Biochemist: The target is a SnoaL-like domain-containing protein from Xanthomonas: MSLALPHAIACFFAASNAGDATVLLPHLADDAVVHDEHRQHRGVAAIAAWLAQTQASTPYRAVPLGVHTQGEQVHVTAQVSGDFPLSPLQLEHVFQLVGGKIAALEIH

The starting nanobody, numbered sequentially along its chain, is: QLQLVESGGGLVQAGGSMRLSCAASRNVSKFALGWHRQAPGKQRELVAKINRDKWDYADSVKGRFTISRDNTKNTVYLQMNSLKVEDTAVYYCAALRGGLQLYYWGQGTQVTVSS

Here is the predicted structure of the unmutated complex.
């Protein structure tokens, strides 16, 4: 079975795996935020830097396995593998979409 | 910042049991938690992990080791039974959450299994 992701989210995983936010940028809300532990990466430039730095420091590959929508949130379970402790892991990506663009992301 | 402190290691005879503890400096209920080990002259290898509601173990320890967590104490445990000499290693606690820039290792605790 193929996984049907909203377009902005498919672009996120493509950009994440590439370590290059280029394809993702038009799909981010102007004030989009990524919540990463106790840190927030707010805005297009910060999110682009976060994607590139994460891949550079910890090469990884994320493969979406499942998706379900709960209100305005889209939950994507992805298997993430790479050079980090406890790999591979299934991580839950919770996206908030507004007008088809990513407004918020939290990874669990 | 998260600190992980392992305890419970030491010397044990083959066939014996030992429990390792890893205390986290703050709430880890949303973290993946687990244990790696590094035997002399070998690469660090995964031993056991808890991620959400899924447990996983290296084949070499299945049926002998049990990982568990106590979120009220911010602690993860590794119960090691039927220990073998080849289980001798430094055991490291690990925690990970979020976008992979936020992972942590403990300092390690030595487990030595004598014949």
């Amino acid at each position: 079975m193929s996984l049907a992701l909203p377009h902005a989210i498919a672009c996120f995983f493509a950009a994440s795996n590439a370590g290059d936010a280029t394809v993702l940028l038009p799909h981010l809300a102007d004030d989009a935020v990524v919540h990463d532990e106790h840190r927030q990466h707010r805005g297009v430039a910060a999110i682009a830097a976060w994607l590139a730095q994460t891949q550079a420091s910890t090469p990884y590959r994320a493969v979406p396995l499942g998706v379900h929508t709960q209100g305005e949130q889209v939950h994507v379970t992805a298997q993430v593998s790479g050079d980090f402790p406890l790999s591979p892991l299934q991580l839950e990506h919770v996206f908030q979409l507004v007008g088809g663009k990513i407004a918020a992301l939290e990874i669990h | 910042q998260l600190q992980l402190v392992e305890s419970g290691g030491g010397l044990v005879q083959a066939g014996g049991s030992m429990r390792l503890s890893c205390a986290a400096s703050r709430n880890v209920s949303k973290f993946a938690l687990g244990w790696h080990r590094q035997a002399p002259g070998k690469q660090r290898e995964l031993v056991a992990k808890i991620n959400r509601d899924k447990w996983d173990y290296a084949d070499s320890v299945k049926g002998r080791f049990t990982i568990s967590r106590d979120n009220t104490k911010n602690t993860v445990y590794l119960q090691m039974n039927s220990l073998k000499v080849e289980d001798t290693a430094v055991y490291y606690c690990a925690a990970l959450r979020g976008g992979l820039q936020l992972y942590y290792w403990g300092q390690g605790t030595q487990v030595t299994v004598s014949s």

Structural biologist: All the structures and binding changes here are computed predictions, not experimental observations.

Biochemist: Would the binder mutations N51→I and R52→N hurt how it sticks to the target?

Structural biologist: Yes, they're predicted to hurt, so the starting design remains our reference, the best so far. In CDR2, isoleucine still rests against target L89 but cannot replace asparagine's hydrogen bond to the target's Q90 backbone. Position 52 loses target E92, and binder G99 loses its hydrogen bond to target D36. Either mutation could be responsible.

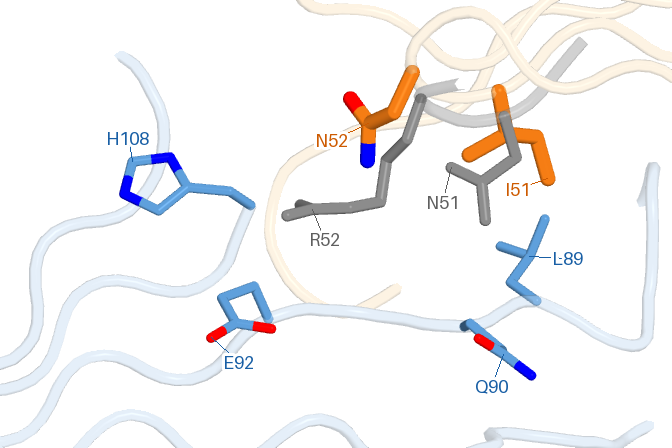
N51→I and R52→N beside target L89, Q90 and E92, with old side chains gray, new ones orange and target residues blue. Dashes in these pictures mark polar contacts in a single prediction; only those that persist from model to model count as bonds in the text.

Biochemist: Would L96→V with Q101→T, in CDR3, tighten or loosen the grip?

Structural biologist: Tighten it, by prediction, making this the reference. Valine keeps target L89 and trades F84 for P85 and L86. Threonine stays against target T54, exchanging hydrogen bonds to W50 and T54 for one to D36. Binder R97 also gains a salt bridge with target E37, so the shorter side chains may let the loop settle better.

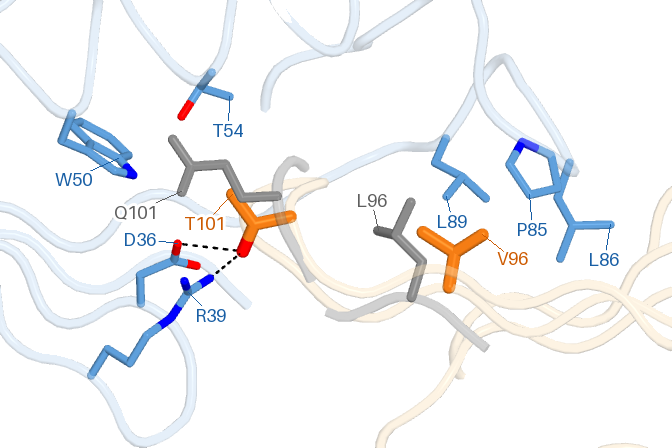
L96→V and Q101→T among target D36, T54, P85, L86 and L89.

Biochemist: Could G34→N with Y103→E boost affinity?

Structural biologist: No, predicted binding falls sharply. In the reference, CDR1's G34 grazes target L86, and CDR3's Y103 lies against target F84 and P85. The variant has no reliable placement, so crowding at 34 and a charge beside that nonpolar patch are only possible explanations.

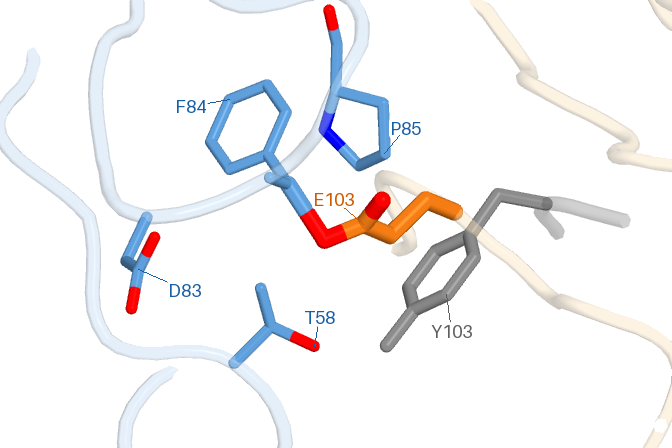
Y103→E near target F84 and P85.

Biochemist: What affinity change is expected from G98→M with L102→N?

Structural biologist: None to speak of, so neither is kept. In CDR3, methionine reaches target I107, and asparagine hydrogen-bonds to target E37, where leucine simply packed. Binder R52 gains a salt bridge to target E92 while binder R97 loses its bridge to E37, so gains and losses may cancel.

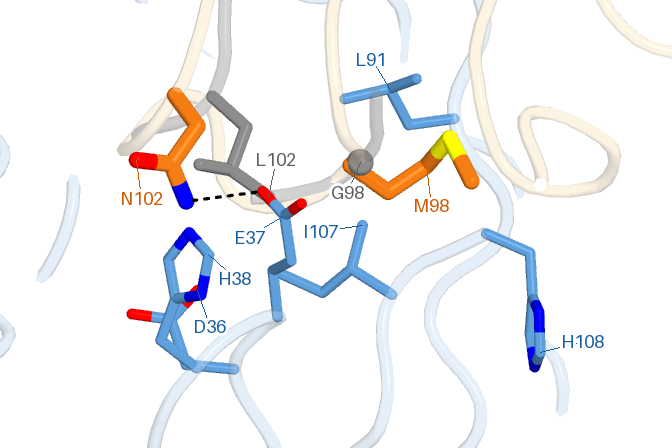
G98→M and L102→N beside target E37 and I107.

Biochemist: True or false: the variant with K54→F and Y103→S binds about as well as the reference?

Structural biologist: False; it's predicted to bind worse. CDR2's lysine hydrogen-bonds to target Q90, whereas phenylalanine finds no lasting partner. Serine at 103 keeps target P85 but loses F84. The missing bond, the reduced packing or both could matter.

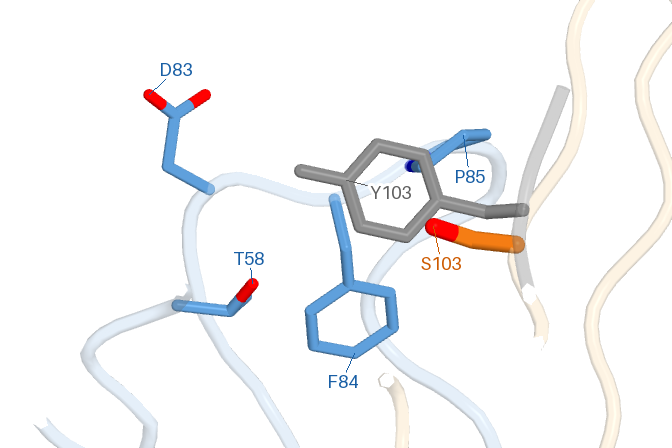
Y103→S next to target F84 and P85.

Biochemist: Would G34→F with A94→L hurt binding?

Structural biologist: Yes, it's predicted to hurt badly, and the binder cannot be placed with confidence. In the reference, A94 at the base of CDR3 nestles against target P85 and L86, with binder G34 nearby. Larger side chains plausibly take the space this target loop needs.

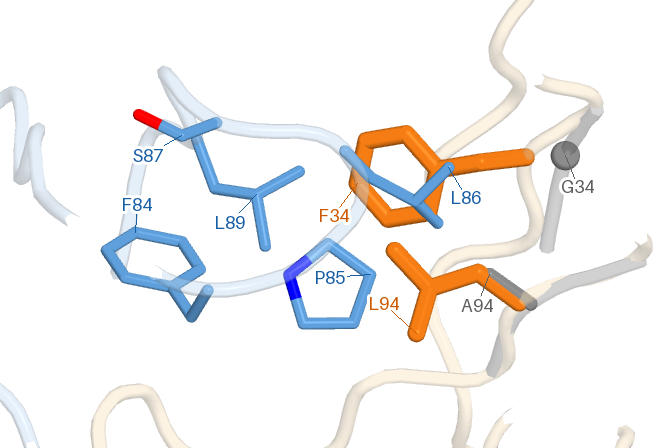
A94→L and G34→F, overlaid on the reference pose, near target F84, P85 and L86.

Biochemist: Would L33→I with G98→N tighten or loosen the grip?

Structural biologist: Neither, the model suggests, and the reference stands. Either residue at CDR1 position 33 only brushes target L86. Asparagine at 98, like glycine, merely skims target D36, I107 and H108. Binder L100 loses target L91 without evident cost.

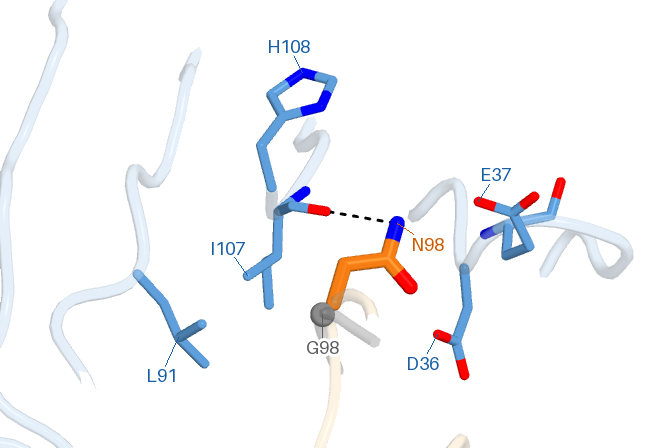
G98→N among target D36, E37, I107 and H108.

Biochemist: Could G98→P with L102→A boost affinity?

Structural biologist: Yes, a boost is predicted, and this becomes the reference. Proline sits against target I107 and H108 and may also stiffen CDR3. Alanine gives up target E37, while binder L100 gains a backbone hydrogen bond to target T58 and binder R52 meets target H108. The trial doesn't separate the two mutations.

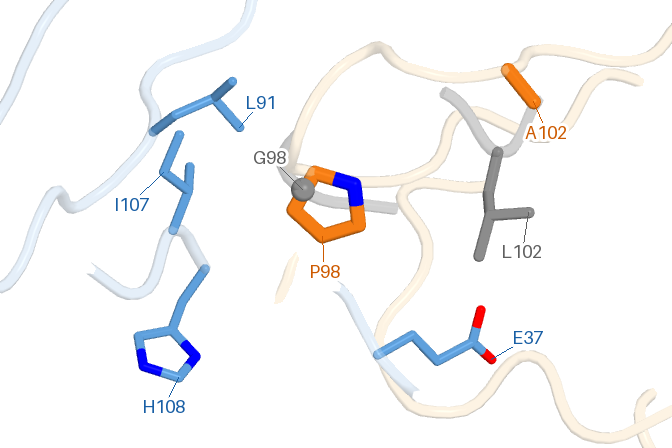
G98→P and L102→A beside target E37, I107 and H108.

Biochemist: What affinity change is expected from G34→Y with K49→W?

Structural biologist: A large predicted decrease, with no dependable pose. CDR2's K49 lies along target L86 and hydrogen-bonds to the backbone of L86 and P88. Tryptophan probably cannot reproduce those bonds, and tyrosine at 34 may crowd the same loop.

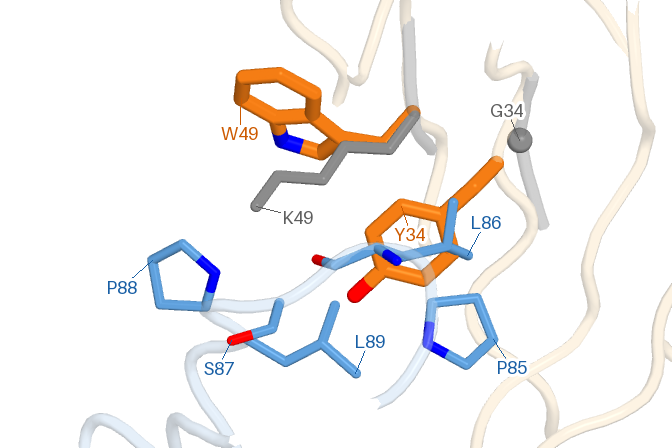
K49→W and G34→Y, overlaid on the reference pose, near target L86, S87 and P88.

Biochemist: True or false: R26→N with Y103→H leaves binding about equal?

Structural biologist: True, as modelled, so the reference stays. CDR1 position 26 loses its salt bridge with target E37, and histidine at 103 keeps target P85 but not T58 or F84. The contacts don't explain why these losses cost so little.

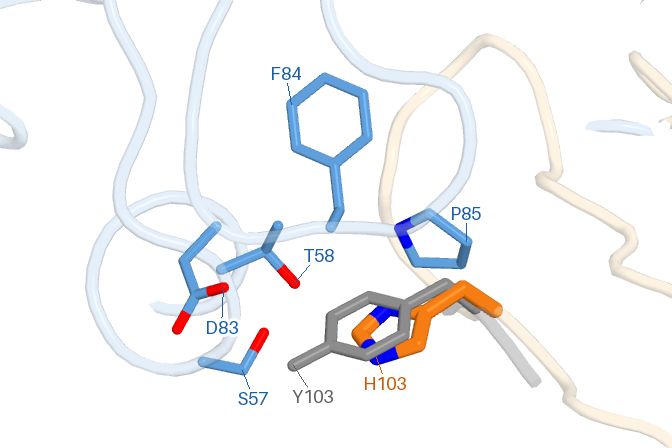
Y103→H near target T58, F84 and P85.

Biochemist: Would R52→K with L100→P hurt binding?

Structural biologist: Yes, it's predicted to hurt. Lysine preserves the contact with target H108. CDR3's L100 occupies a largely hydrophobic site formed by target T58, Y60, V80, F84 and L91, but proline lies against D36, W50 and T54 instead, without the backbone hydrogen bond to T58. Its rigidity may suit this position poorly, though lysine could share the blame.

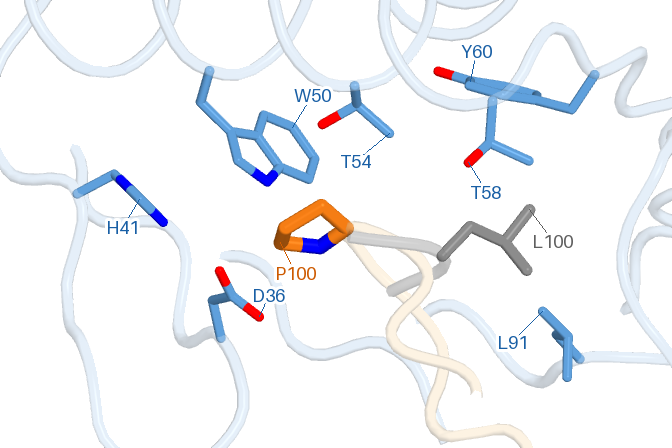
L100→P among target D36, W50, T54, T58 and Y60.

Biochemist: Would F31→D with R52→G tighten or loosen the grip?

Structural biologist: Loosen it, according to the prediction. CDR1 position 31 lets go of target E37, position 52 loses target H108, and binder P98 slips off target I107. Aspartate may be repelled by E37, and glycine has no side chain to replace arginine's reach.

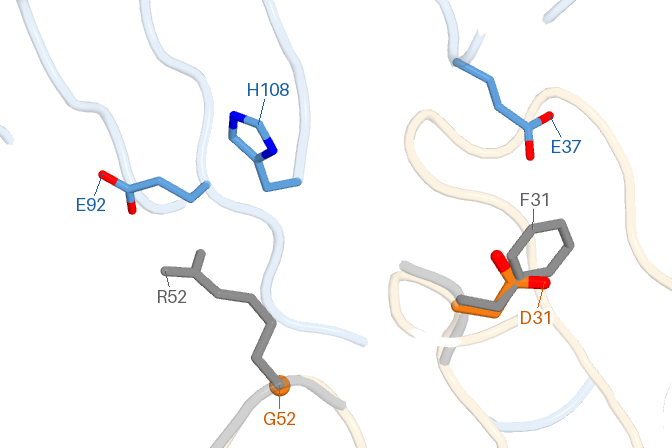
F31→D and R52→G near target E37, E92 and H108.

Biochemist: Could N51→L with P98→M boost affinity?

Structural biologist: No, predicted binding stays level, and neither is carried forward. Leucine forfeits the hydrogen bond to target Q90, and methionine holds target H108 but not I107. New contacts may compensate, including a backbone hydrogen bond from binder T101 to target S57.

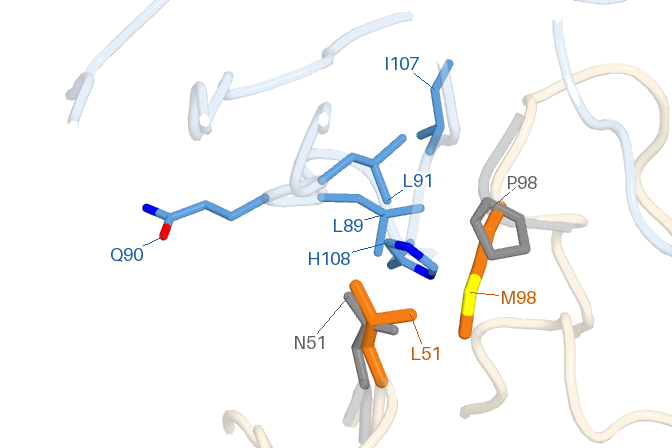
N51→L and P98→M beside target Q90, I107 and H108.

Biochemist: What affinity change is expected from T101→K with Y103→L?

Structural biologist: Essentially none, so the reference holds. Lysine adds a salt bridge to target D36 and a hydrogen bond to target T54. Leucine keeps only target P85, while binder H36 and A94 lose it. Polar gains may offset the poorer packing.

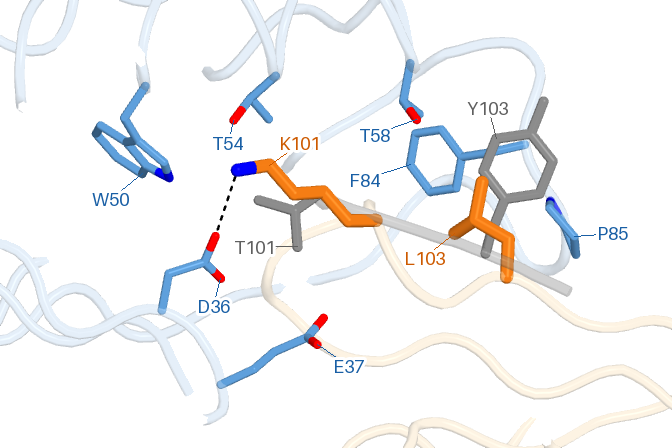
T101→K and Y103→L among target D36, T54, F84 and P85.

Biochemist: True or false: the variant with G99→T and L100→T binds about as well as the reference?

Structural biologist: False; it's predicted to bind better and becomes the reference. Where glycine made only glancing contact, T99 presses against target D36 and W50, with a backbone hydrogen bond to W50. Position 100 leaves its hydrophobic site, but binder T101 takes up target T58 and F84, and binder P98 reaches target L91. CDR3 seems to redistribute leucine's work.

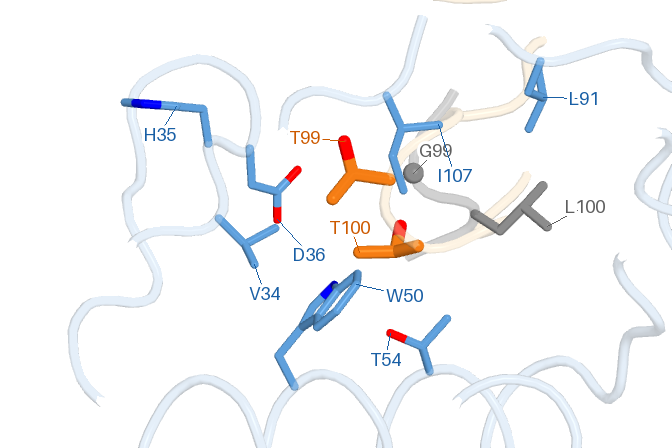
G99→T and L100→T near target D36, W50, T54 and L91.

Biochemist: Would G34→W with R52→D hurt binding?

Structural biologist: Yes, the predicted loss is large. Tryptophan meets target F84 and P85, but with the binder in a different pose, and aspartate loses target H108. The bulky ring may not fit the earlier arrangement, and aspartate may be unwelcome near target E92.

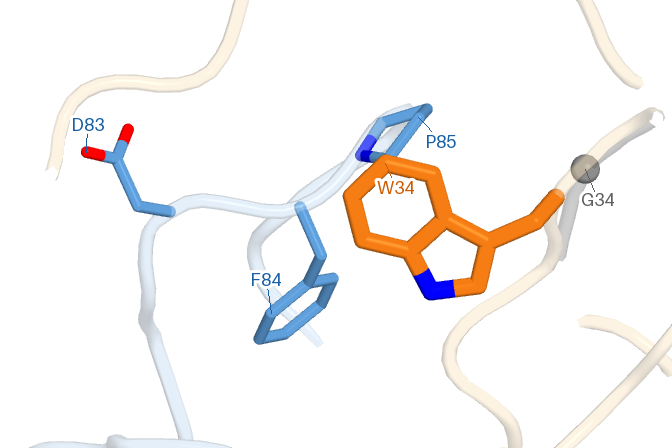
G34→W near target D83, F84 and P85, with the reference binder overlaid on the new pose.

Biochemist: Would K30→N with F31→M tighten or loosen the grip?

Structural biologist: Neither, by prediction, so they aren't kept. Asparagine touches target E37, where lysine had no stable partner, and methionine loses phenylalanine's by now marginal contact with it. CDR1 appears to swap one minor contact for another.

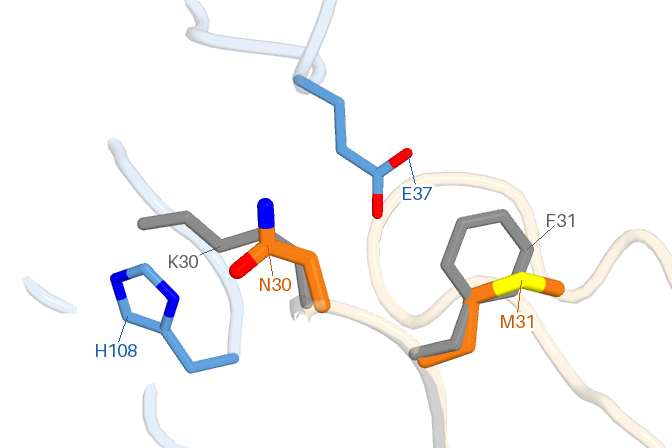
K30→N and F31→M near target E37 and H108.

Biochemist: Which design is best overall?

Structural biologist: The one carrying L96→V, G98→P, G99→T, L100→T, Q101→T and L102→A, all in CDR3. It is predicted to bind far better than the start, with a confidently modelled interface: QLQLVESGGGLVQAGGSMRLSCAASRNVSKFALGWHRQAPGKQRELVAKINRDKWDYADSVKGRFTISRDNTKNTVYLQMNSLKVEDTAVYYCAAVRPTTTAYYWGQGTQVTVSS

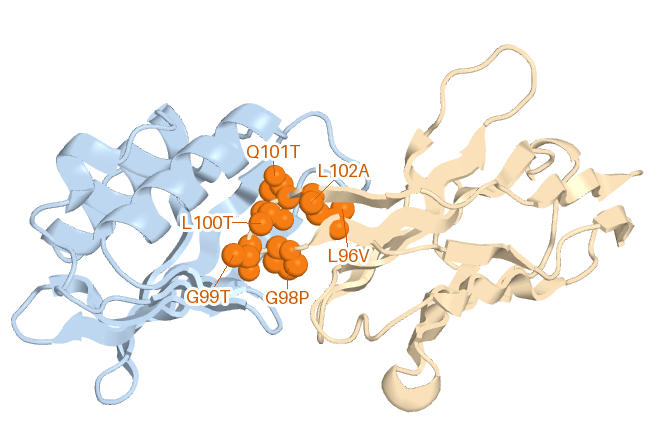
The final complex, with the target pale blue, the binder pale orange and side chains that differ from the start as orange spheres.

Biochemist: What does this target want from a binder?

Structural biologist: The predictions favor a snug, mostly nonpolar cradle for the target loop from F84 to L89. The binder supplies small A32 and A94, aliphatic L46 and V96, and aromatic Y103 and W105, while its H36 and K49 hydrogen-bond to that loop's backbone. Histidine or leucine seems tolerable at 103, whereas variants with serine or glutamate fare worse.

In CDR3, they favor compact residues: proline at 98 against target L91, I107 and H108, threonine at 99 against target D36 and W50, and threonine at 101 against target T58 and F84. Binder R97 complements the target's acidic D36 and E37, while binder R26's salt bridge looks dispensable.

They also favor keeping binder G34 and R52, since every variant enlarging 34 does far worse and every one replacing 52 loses ground. Bulk at 49 or 94, aspartate at 31 and proline at 100 look risky too. Because the mutations all come in pairs, these preferences for single positions remain inferences.